# Lecture Notes: What a Nanobody Needs at One Face of a DUF2190 Family Protein

The target was a DUF2190 family protein from Devosia, and the chain shown may be one domain of it. The binder was a nanobody, a single antibody domain that reaches its target mainly through three loops, CDR1, CDR2 and CDR3.

Target sequence: MKNFLSSGATITLTSAGAKASGTPYVAGDLVGIAGHSALTNEPVVLHLIGEFELPKKTAEAWAIGATLYWDPATSVCTTTAGELKKIGNASVAALAADTAGIVRLSN

Parent sequence at the outset: QVQLQESGGGLVEAGGSLRLSCLGSGLTDSLISYGWFRQAPGKEREFVASISRRFDVTNYADSVKGRFTISRDNAKNTVYLQMSSLKPEDTAVYYCAGRDRYGYPVWGQGTQVTVSS

A model of the two together, with the target as the first chain:
């Protein structure tokens, strides 16, 4: 295939602000996980594929396959869409009392 | 294999305070969440508090909000439950628990907390 460029497993962006390694980064409708820390105007590599342990909104249970959204204001994943961007789906069920869960990235 | 061991239980008067500790050993990196549960005589085990192993997310049962604080020290593989304003209804065996990335639990042996009036 002559039009193949990459797997798309990662992209590199100029960071709009300081970003900690392992945290979600919203770029338009993409949500990726920062592969390293970056300062404002530095390049940041975002992972767009994989399963990640991420913080979970409390009192919310996740069934396997539940659609998850990233809430940057509270720094948790939630099943409540509102105006939030999709980050992926739960790949492991989580109980309401759980404070973290496993998210398969999917946009 | 992960092992959890509670300590710090005992007898305390109503209105008093107590701090429980939970020491983890073995493959603690497999855990994503820690929790405290309690079981009073003749009752089912109930959730008390939980904390993420790698983030700043905590959760509390309504019956303990404002009175209990869960915390962790990952360098020491230890989880704490600071209990204050204790009531006789807080009397129970308190269990430390962990949950791994697959959702499977690990339980400690329990420590008795008795709150006298």
């Amino acid at each position: 295939m002559k039009n193949f460029l990459s797997s798309g497993a990662t992209i590199t962006l100029t960071s709009a602000g300081a970003k900690a390694s392992g945290t979600p980064y919203v770029a338009g409708d993409l949500v990726g996980i920062a592969g390293h820390s970056a300062l404002t105007n530095e390049p940041v590599v975002l992972h767009l594929i994989g399963e990640f342990e991420l913080p979970k909104k409390t009192a919310e249970a996740w069934a396997i396959g539940a659609t998850l959204y990233w809430d940057p204001a509270t720094s948790v994943c939630t099943t409540t869409a509102g105006e939030l961007k999709k980050i992926g789906n739960a790949s492991v069920a989580a109980l309401a009392a759980d404070t973290a869960g496993i998210v398969r990235l999917s946009n | 294999q992960v092992q959890l061991q509670e300590s710090g239980g005992g007898l305390v008067e109503a209105g008093g305070s107590l701090r429980l500790s939970c020491l983890g050993s073995g493959l603690t990196d497999s855990l994503i969440s820690y929790g405290w549960f309690r079981q009073a005589p003749g009752k089912e085990r109930e959730f008390v508090a939980s904390i993420s192993r790698r983030f700043d997310v905590t959760n509390y049962a309504d019956s303990v909000k404002g009175r209990f604080t869960i915390s962790r020290d990952n360098a020491k593989n230890t989880v704490y439950l600071q209990m204050s304003s204790l009531k006789p209804e807080d009397t129970a065996v308190y269990y430390c628990a962990g949950r791994d990335r697959y959702g499977y639990p690990v339980w400690g042996q329990g420590t008795q907390v008795t709150v006298s009036s």

Residues are numbered sequentially along each chain as shown, not by an antibody scheme. All structures and outcomes here were computed, not measured, and real binding may differ.

The site on the target combined strand residues Glu53, Leu54, Pro55, Val76, Ala100, Gly101 and Ile102 with loop residues Lys56, Thr58, Ala59 and the stretch from Val92 to Thr99. It was largely nonpolar, with acidic residues at Glu53 and Asp98 and exposed backbone around Ala97 and Thr99.

In the starting model, CDR2 did much of the work. The binder's Phe55 lay against Glu53, Leu54, Pro55 and Ala100, Arg54 formed a salt bridge with Glu53, and the backbones of Ile51 and Ser52 hydrogen-bonded to Thr99. In CDR1, Ile32 covered Glu53 and Ala100, while Ser33 hydrogen-bonded to Thr99. In CDR3, Arg99 formed a salt bridge with Asp98 and Arg101 sat against Ile102.

Each trial below altered the parent sequence, meaning the best design so far. A variant became the new parent only if it was predicted to be better.

## 1. Trial 1: Ser52→Ala

Incorporating Ser52→Ala was predicted to leave affinity about the same, so the parent sequence was kept. Ser52 sat in CDR2, touching the target's Thr99 and hydrogen-bonding to it through its backbone. Ala52 did both as well. The only recorded loss was next door, where the binder's Val57 no longer rested on Pro55. The serine hydroxyl probably contributed little, since the hydrogen bond here belonged to the backbone.

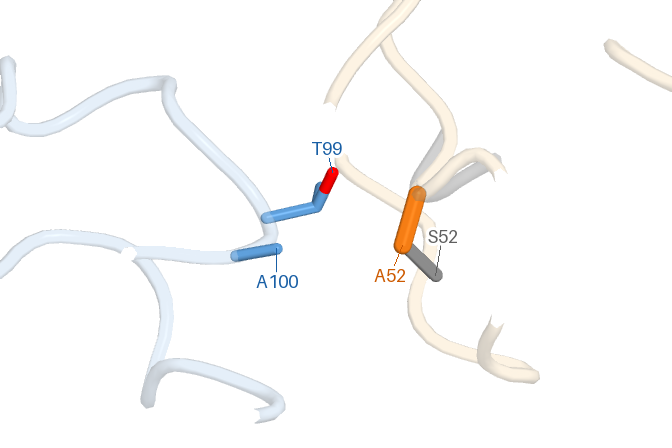
The binder's Ser52→Ala beside target residues Thr99 and Ala100, with the old side chain in gray, the new one in orange and the target's residues in blue. Here and below, any dashes link polar atoms that lie close in one sampled model; the discussion ignores those that don't recur across predictions.

## 2. Trial 2: Arg54→Lys

In this binder, Arg54→Lys was predicted to reduce binding, and the parent sequence stayed in place. Arg54, in CDR2, lay against the target's Glu53 and formed a salt bridge with it. Lys54 kept both the contact and the salt bridge, so the listed contacts do not explain the loss. One inference is that positive charge alone was not enough, and that arginine's larger charged group suited Glu53 better.

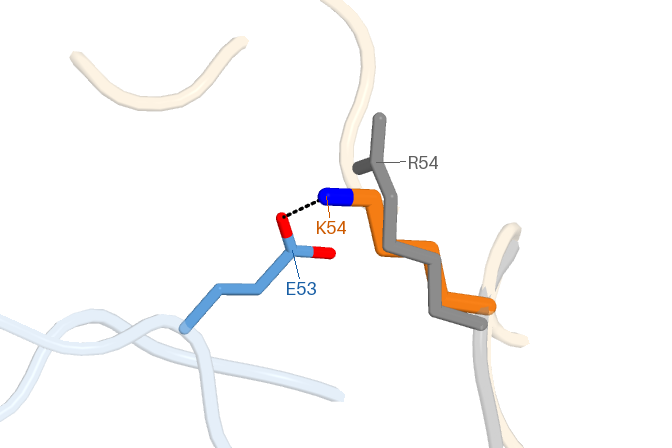
The binder's Arg54→Lys beside the target's Glu53.

## 3. Trial 3: Ile51→Leu with Phe55→Arg

Entry type: variant. Change: Ile51→Leu and Phe55→Arg. Verdict: predicted to be strongly destabilizing for binding. The parent sequence was unchanged. Ile51 had supplied a backbone hydrogen bond to Thr99, and Phe55 had covered Glu53, Leu54, Pro55 and Ala100. With both replaced, the model could not place the binder reliably, so no new contacts can be read. Putting a charged arginine where an aromatic ring had met nonpolar residues may have been costly, but the pair does not show how much each substitution mattered.

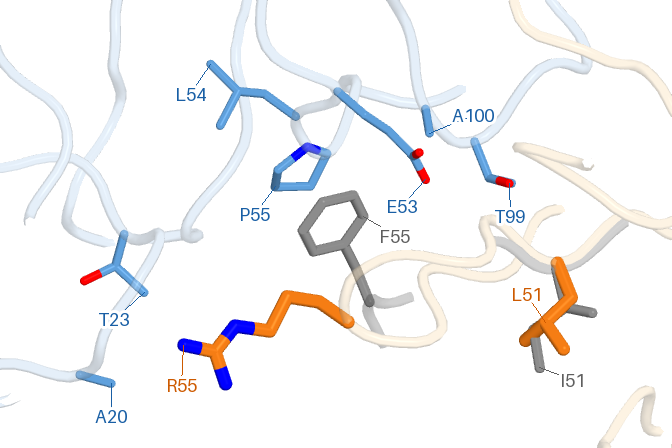
The binder's Phe55→Arg and Ile51→Leu, laid onto the earlier design's pose, near target residues Glu53, Leu54, Pro55, Thr99 and Ala100.

## 4. Trial 4: Ile51→Tyr

Incorporating Ile51→Tyr was predicted to reduce affinity greatly, and the parent sequence was retained. This trial changed position 51 alone. Ile51 had hydrogen-bonded to the target's Thr99 through its backbone, a bond that any residue could in principle make. With Tyr51, however, the predicted placement was no longer dependable. The likely problem was size, as the bulky ring may not have fitted where isoleucine had been.

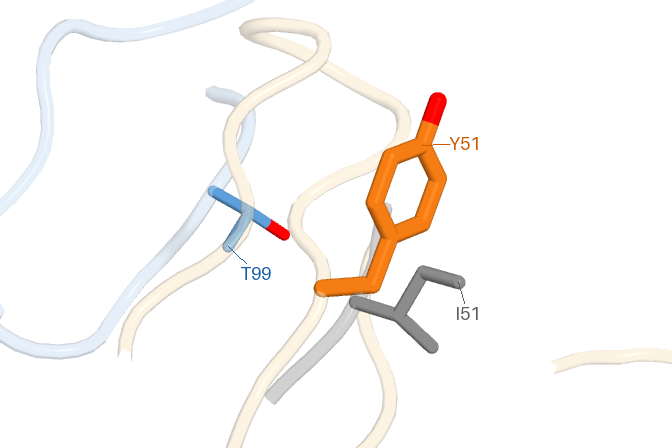
The binder's Ile51→Tyr, laid onto the earlier design's pose, near the target's Thr99.

## 5. Trial 5: Arg99→Gly with Tyr102→Phe

In this binder, Arg99→Gly together with Tyr102→Phe was predicted to reduce binding severely, so neither was carried forward. Both positions lie in CDR3. Arg99 had rested on the target's Leu95 and paired with Asp98, whereas Tyr102 had only brushed Val92. The variant gave no trustworthy arrangement at the interface. Glycine has no side chain to offer Asp98 a positive charge, which may account for much of the loss, although the effect of Tyr102→Phe was not separated out.

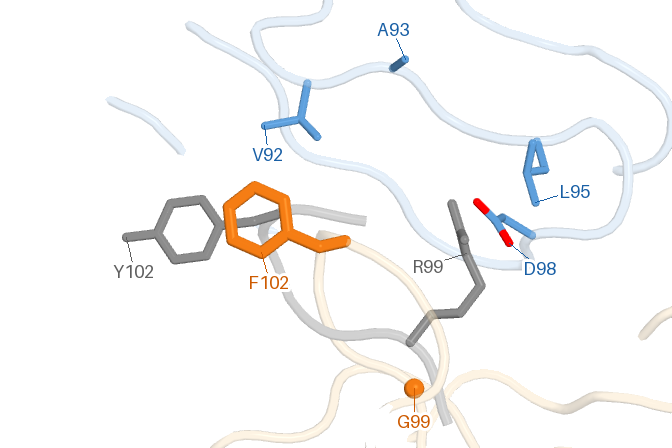
The binder's Arg99→Gly and Tyr102→Phe near target residues Val92, Ala93, Leu95 and Asp98.

## 6. Trial 6: Asn59→Pro

Entry type: variant. Change: Asn59→Pro. Verdict: predicted to be strongly destabilizing for binding. The parent sequence was not replaced. Asn59, late in CDR2, had lain against the target's Thr58. With Pro59, the model lost confidence in the whole placement. Proline is rigid and lacks asparagine's polar group, and either property could have disturbed this part of the binder.

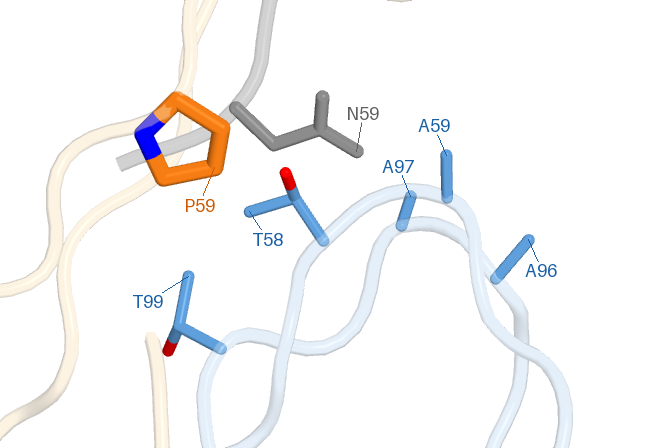
The binder's Asn59→Pro near target residues Thr58, Ala59, Ala96, Ala97 and Thr99.

## 7. Trial 7: Phe55→Tyr

Incorporating Phe55→Tyr was predicted to reduce affinity, and the parent sequence kept its phenylalanine. Phe55 had covered Glu53, Leu54, Pro55 and Ala100 on the target. Tyr55 stayed on the first three and added a side-chain hydrogen bond to the backbone of Glu53, but its contact with Ala100 was gone. The added hydroxyl probably suited this mostly nonpolar patch less well than a plain ring, and the new hydrogen bond did not make up for it.

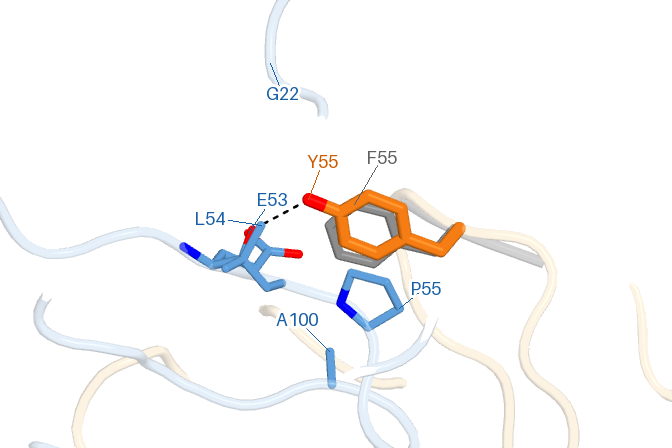
The binder's Phe55→Tyr near target residues Gly22, Glu53, Leu54, Pro55 and Ala100.

## 8. Trial 8: Asn59→Ile

In this binder, Asn59→Ile was predicted to reduce binding by a large margin, leaving the parent sequence as it was. Asn59 had touched only the target's Thr58, while Ile59 touched Thr58, Ala97 and Thr99. More contact did not mean a better design. Elsewhere, Ser33 lost its hydrogen bond to Thr99 and Val57 came away from Pro55. Swapping a polar side chain for a greasy one may have shifted the balance of nearby contacts.

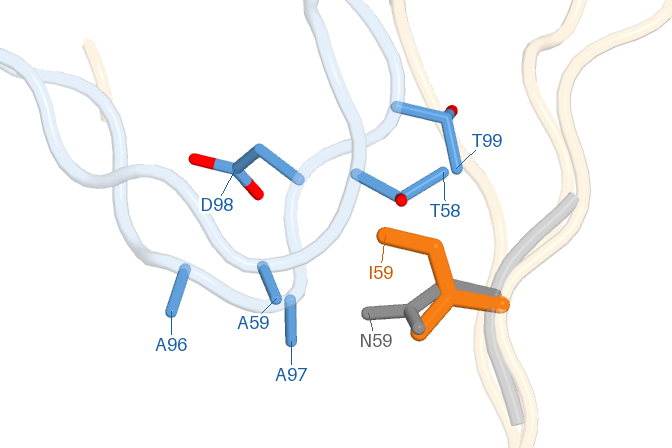
The binder's Asn59→Ile near target residues Thr58, Ala59, Ala96, Ala97, Asp98 and Thr99.

## 9. Trial 9: Ile32→Arg with Ser50→Thr

Entry type: variant. Change: Ile32→Arg and Ser50→Thr. Verdict: predicted to be strongly destabilizing for binding. The parent sequence carried on unaltered. Ile32, in CDR1, had covered the target's Glu53 and Ala100, and the side chain of Ser50, in CDR2, had hydrogen-bonded to the backbone of Ala97. Neither contact could be traced in the variant, whose placement was uncertain. A charged arginine was probably a poor substitute for a nonpolar residue beside Ala100, even with Glu53 nearby, but the pair leaves the blame undivided.

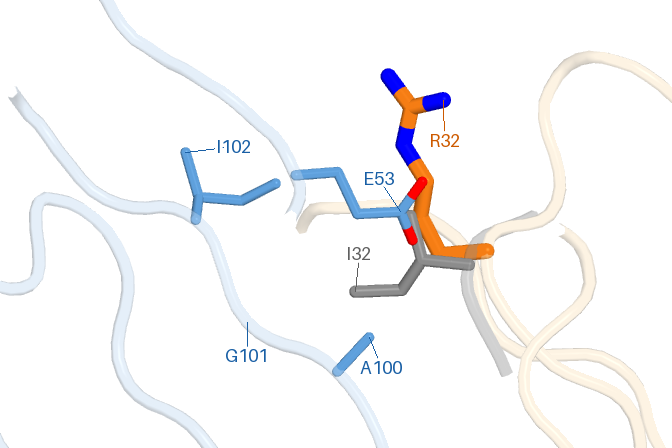
The binder's Ile32→Arg near target residues Glu53, Ala100, Gly101 and Ile102.

## 10. Trial 10: Phe55→Leu with Arg99→Trp

Incorporating Phe55→Leu and Arg99→Trp was predicted to reduce affinity greatly, and the parent sequence remained. The pair changed two separate anchors: Phe55 on Glu53, Leu54, Pro55 and Ala100, and Arg99 on Leu95 and Asp98. No reliable interface was predicted afterwards. Leucine is nonpolar but lacks the aromatic ring, and tryptophan cannot supply the positive charge that had faced Asp98. Either loss could have mattered, and the trial does not tell them apart.

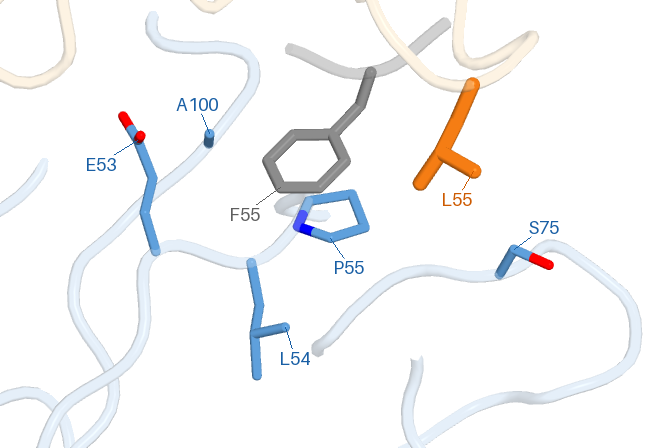
The binder's Phe55→Leu near target residues Glu53, Leu54, Pro55, Ser75 and Ala100.

## 11. Trial 11: Gly103→Tyr

In this binder, Gly103→Tyr was predicted to reduce binding, so the parent sequence kept glycine. Gly103, in CDR3, had made only a marginal approach to the target's Val92, and Tyr103 made no lasting contact. Other residues moved: Asn59 gained a hydrogen bond to the backbone of Ala97 and Tyr102 settled on Val92, while Ser33 and Ile51 lost their hydrogen bonds to Thr99. The large side chain may have disturbed the loop without finding a partner of its own.

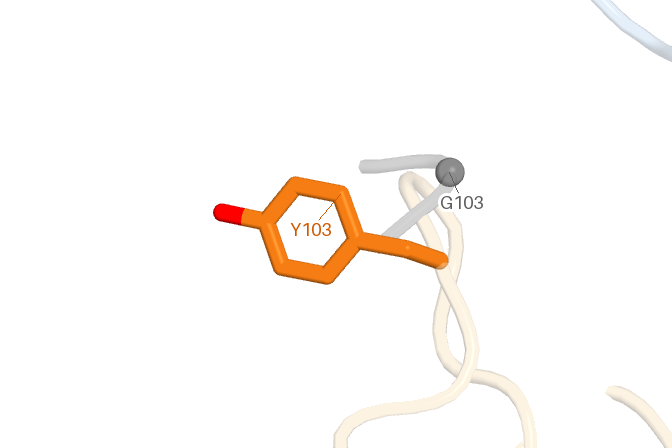
The binder's Gly103→Tyr, with no target residue close enough to be drawn.

## 12. Trial 12: Ser52→Ala with Thr58→Ile

Entry type: variant. Change: Ser52→Ala and Thr58→Ile. Verdict: predicted to be stabilizing for binding. This variant became the new parent sequence, carrying Ala52 and Ile58. Ala52 kept the backbone hydrogen bond to the target's Thr99 and the contact with it. The binder's own Thr58 had come only marginally close to the target's Thr58 and Thr99, and Ile58 grazed Thr58 alone. Ser52→Ala had been neutral by itself, so the gain seems to have needed Thr58→Ile, alone or in combination. The contacts do not show why.

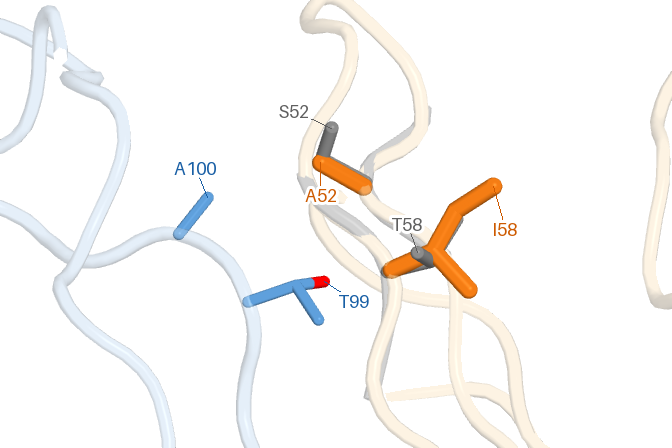
The binder's Ser52→Ala and Thr58→Ile near target residues Thr99 and Ala100.

## 13. Trial 13: Ser33→Ala with Ser50→Thr

Incorporating Ser33→Ala and Ser50→Thr was predicted to reduce affinity, and the parent sequence from Trial 12 was kept. Ser33 had hydrogen-bonded to the target's Thr99, but Ala33 only skimmed it. Thr50 preserved the side-chain hydrogen bond to the backbone of Ala97. Asn59 gained a bond to that same backbone, while Ile32 left Ile102 and Ile51 lost its hydrogen bond to Thr99. Alanine has no polar group to replace serine's, a plausible part of the cost, though the two substitutions were not tested separately.

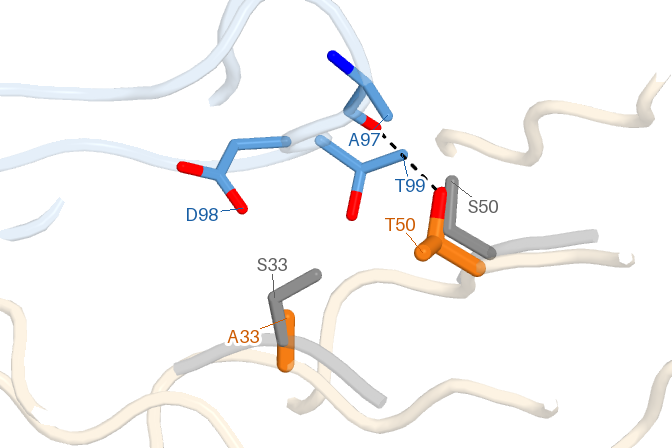
The binder's Ser50→Thr and Ser33→Ala near target residues Ala97, Asp98 and Thr99.

## 14. Trial 14: Arg54→Tyr with Val57→Leu

In this binder, Arg54→Tyr with Val57→Leu was predicted to reduce binding drastically, and the parent sequence held. Arg54 had paired with the target's Glu53, and Val57 had lain against Pro55 and Thr99. The variant's position on the target could not be predicted with confidence. Tyrosine removes the positive charge opposite Glu53, a likely handicap, but this trial alone cannot say what the larger leucine added.

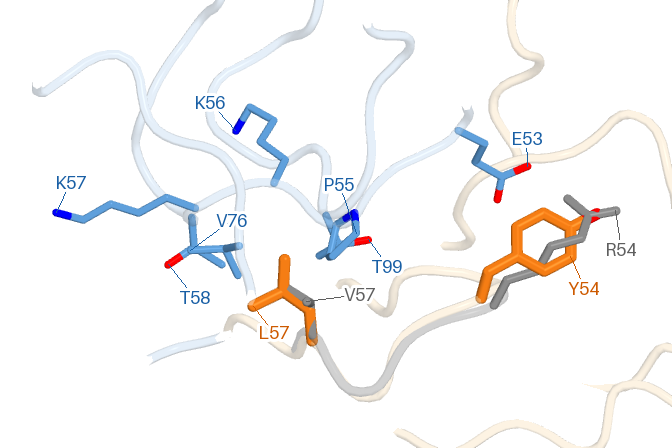
The binder's Val57→Leu and Arg54→Tyr, laid onto the earlier design's pose, near target residues Glu53, Pro55, Lys56, Thr58, Val76 and Thr99.

## 15. Trial 15: Pro105→Thr

Entry type: variant. Change: Pro105→Thr. Verdict: predicted to be stabilizing for binding. The variant became the parent sequence, now with Ala52, Ile58 and Thr105. Position 105, near the end of CDR3, had no lasting contact with the target before or after. The one recorded change was a loss, as Ile32 no longer touched Ile102. The contacts therefore leave the gain unexplained. An indirect effect on the binder's own loop is possible, but nothing here demonstrates it.

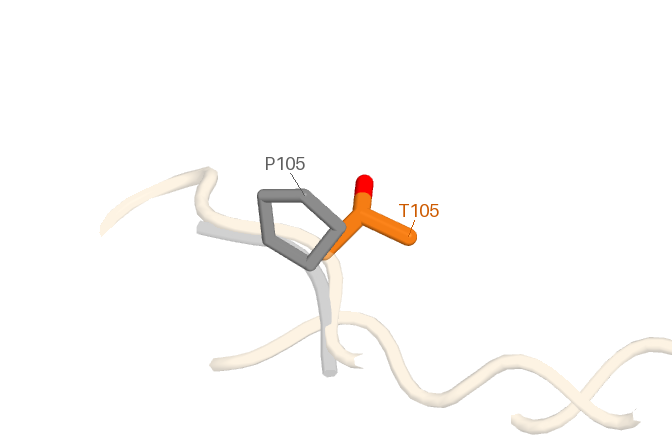
The binder's Pro105→Thr, with no target residue close enough to be drawn.

## 16. Trial 16: Ser33→Lys with Val57→Pro

Incorporating Ser33→Lys and Val57→Pro was predicted to reduce affinity greatly, so the parent sequence was left alone. Ser33 had hydrogen-bonded to both the backbone and the side chain of the target's Thr99, and Val57 had rested on Pro55 and Thr99. The model found no dependable placement for the variant. Lysine is much larger than serine and charged, which may have been unwelcome in a close contact, but the share due to proline is unknown.

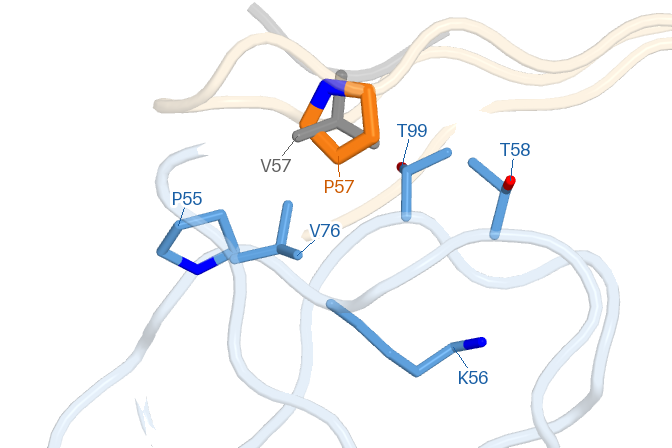
The binder's Val57→Pro, laid onto the earlier design's pose, near target residues Pro55, Lys56, Thr58, Val76 and Thr99.

## 17. Trial 17: Arg54→Tyr

In this binder, Arg54→Tyr was predicted to reduce binding, and the parent sequence was not changed. Here the substitution from Trial 14 stood alone. Arg54 had lain against the target's Glu53 with a salt bridge, while Tyr54 made only slight contact with it. Loss of the positive charge is the simplest explanation. The drop was smaller than in Trial 14, which suggests that Val57→Leu added to the damage there, although the two parents also differed at position 105.

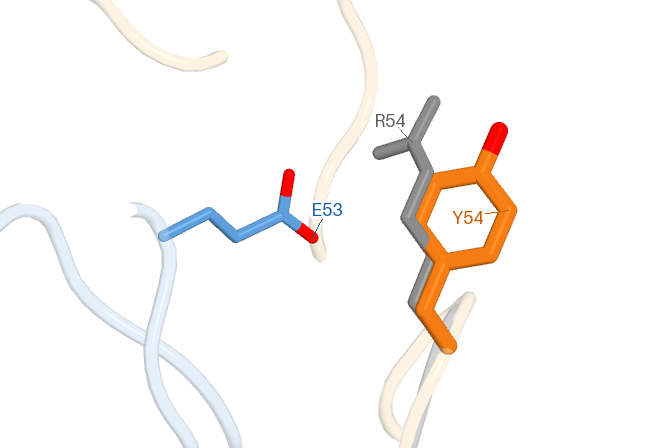
The binder's Arg54→Tyr beside the target's Glu53.

## 18. The Final Design

The best design overall was the parent sequence set in Trial 15. It differed from the starting sequence by Ser52→Ala, Thr58→Ile and Pro105→Thr, and was predicted to bind far better than the start. Its modelled interface was confident and kept nearly all of the original contacts.

Final sequence: QVQLQESGGGLVEAGGSLRLSCLGSGLTDSLISYGWFRQAPGKEREFVASIARRFDVINYADSVKGRFTISRDNAKNTVYLQMSSLKPEDTAVYYCAGRDRYGYTVWGQGTQVTVSS

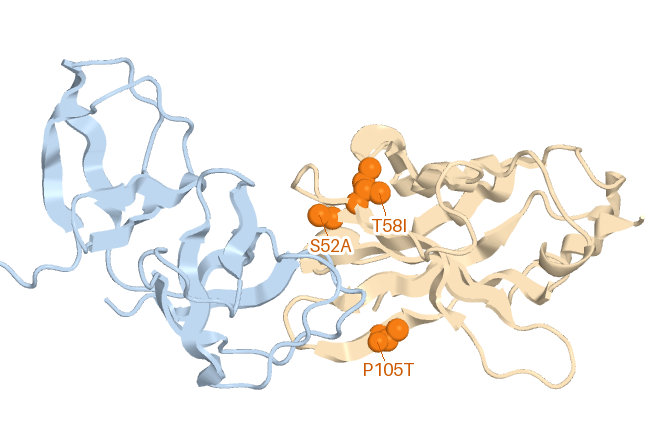
The whole final complex, with the target in pale blue, the binder in pale orange, and the side chains that differ from the start, at positions 52, 58 and 105, as orange spheres.

## 19. What This Target Wants from a Binder

The predictions favor a nonpolar aromatic ring at position 55, over the target's Glu53, Leu54, Pro55 and Ala100. Tyrosine was worse on its own, and arginine and leucine appeared only in pairs that did far worse. At position 54 they favor arginine opposite Glu53: lysine kept the charge and still lost ground, and tyrosine lost the charge as well.

Position 99 appears to want a positive charge facing Asp98, though both of its replacements were tested alongside another substitution. Around Thr99 and Ala97, the predictions favor a close fit with small polar side chains at 33 and 50 and isoleucine at 51. Tyrosine at 51 was clearly unfavorable, while threonine at 50 kept its hydrogen bond and was never judged alone. Asparagine at 59 was preferred over both proline and isoleucine. Isoleucine at 32 and valine at 57 look worth keeping, with less certainty, because they were changed only in pairs.

Position 52 tolerated alanine because its backbone made the hydrogen bond. The gains came with substitutions at the edge of the interface or away from it, at 58 and 105, and the contacts explain neither. What to avoid, on these predictions, is bulk at 51 and 103, lost charge at 54, and the assumption that more contacts make a better binder.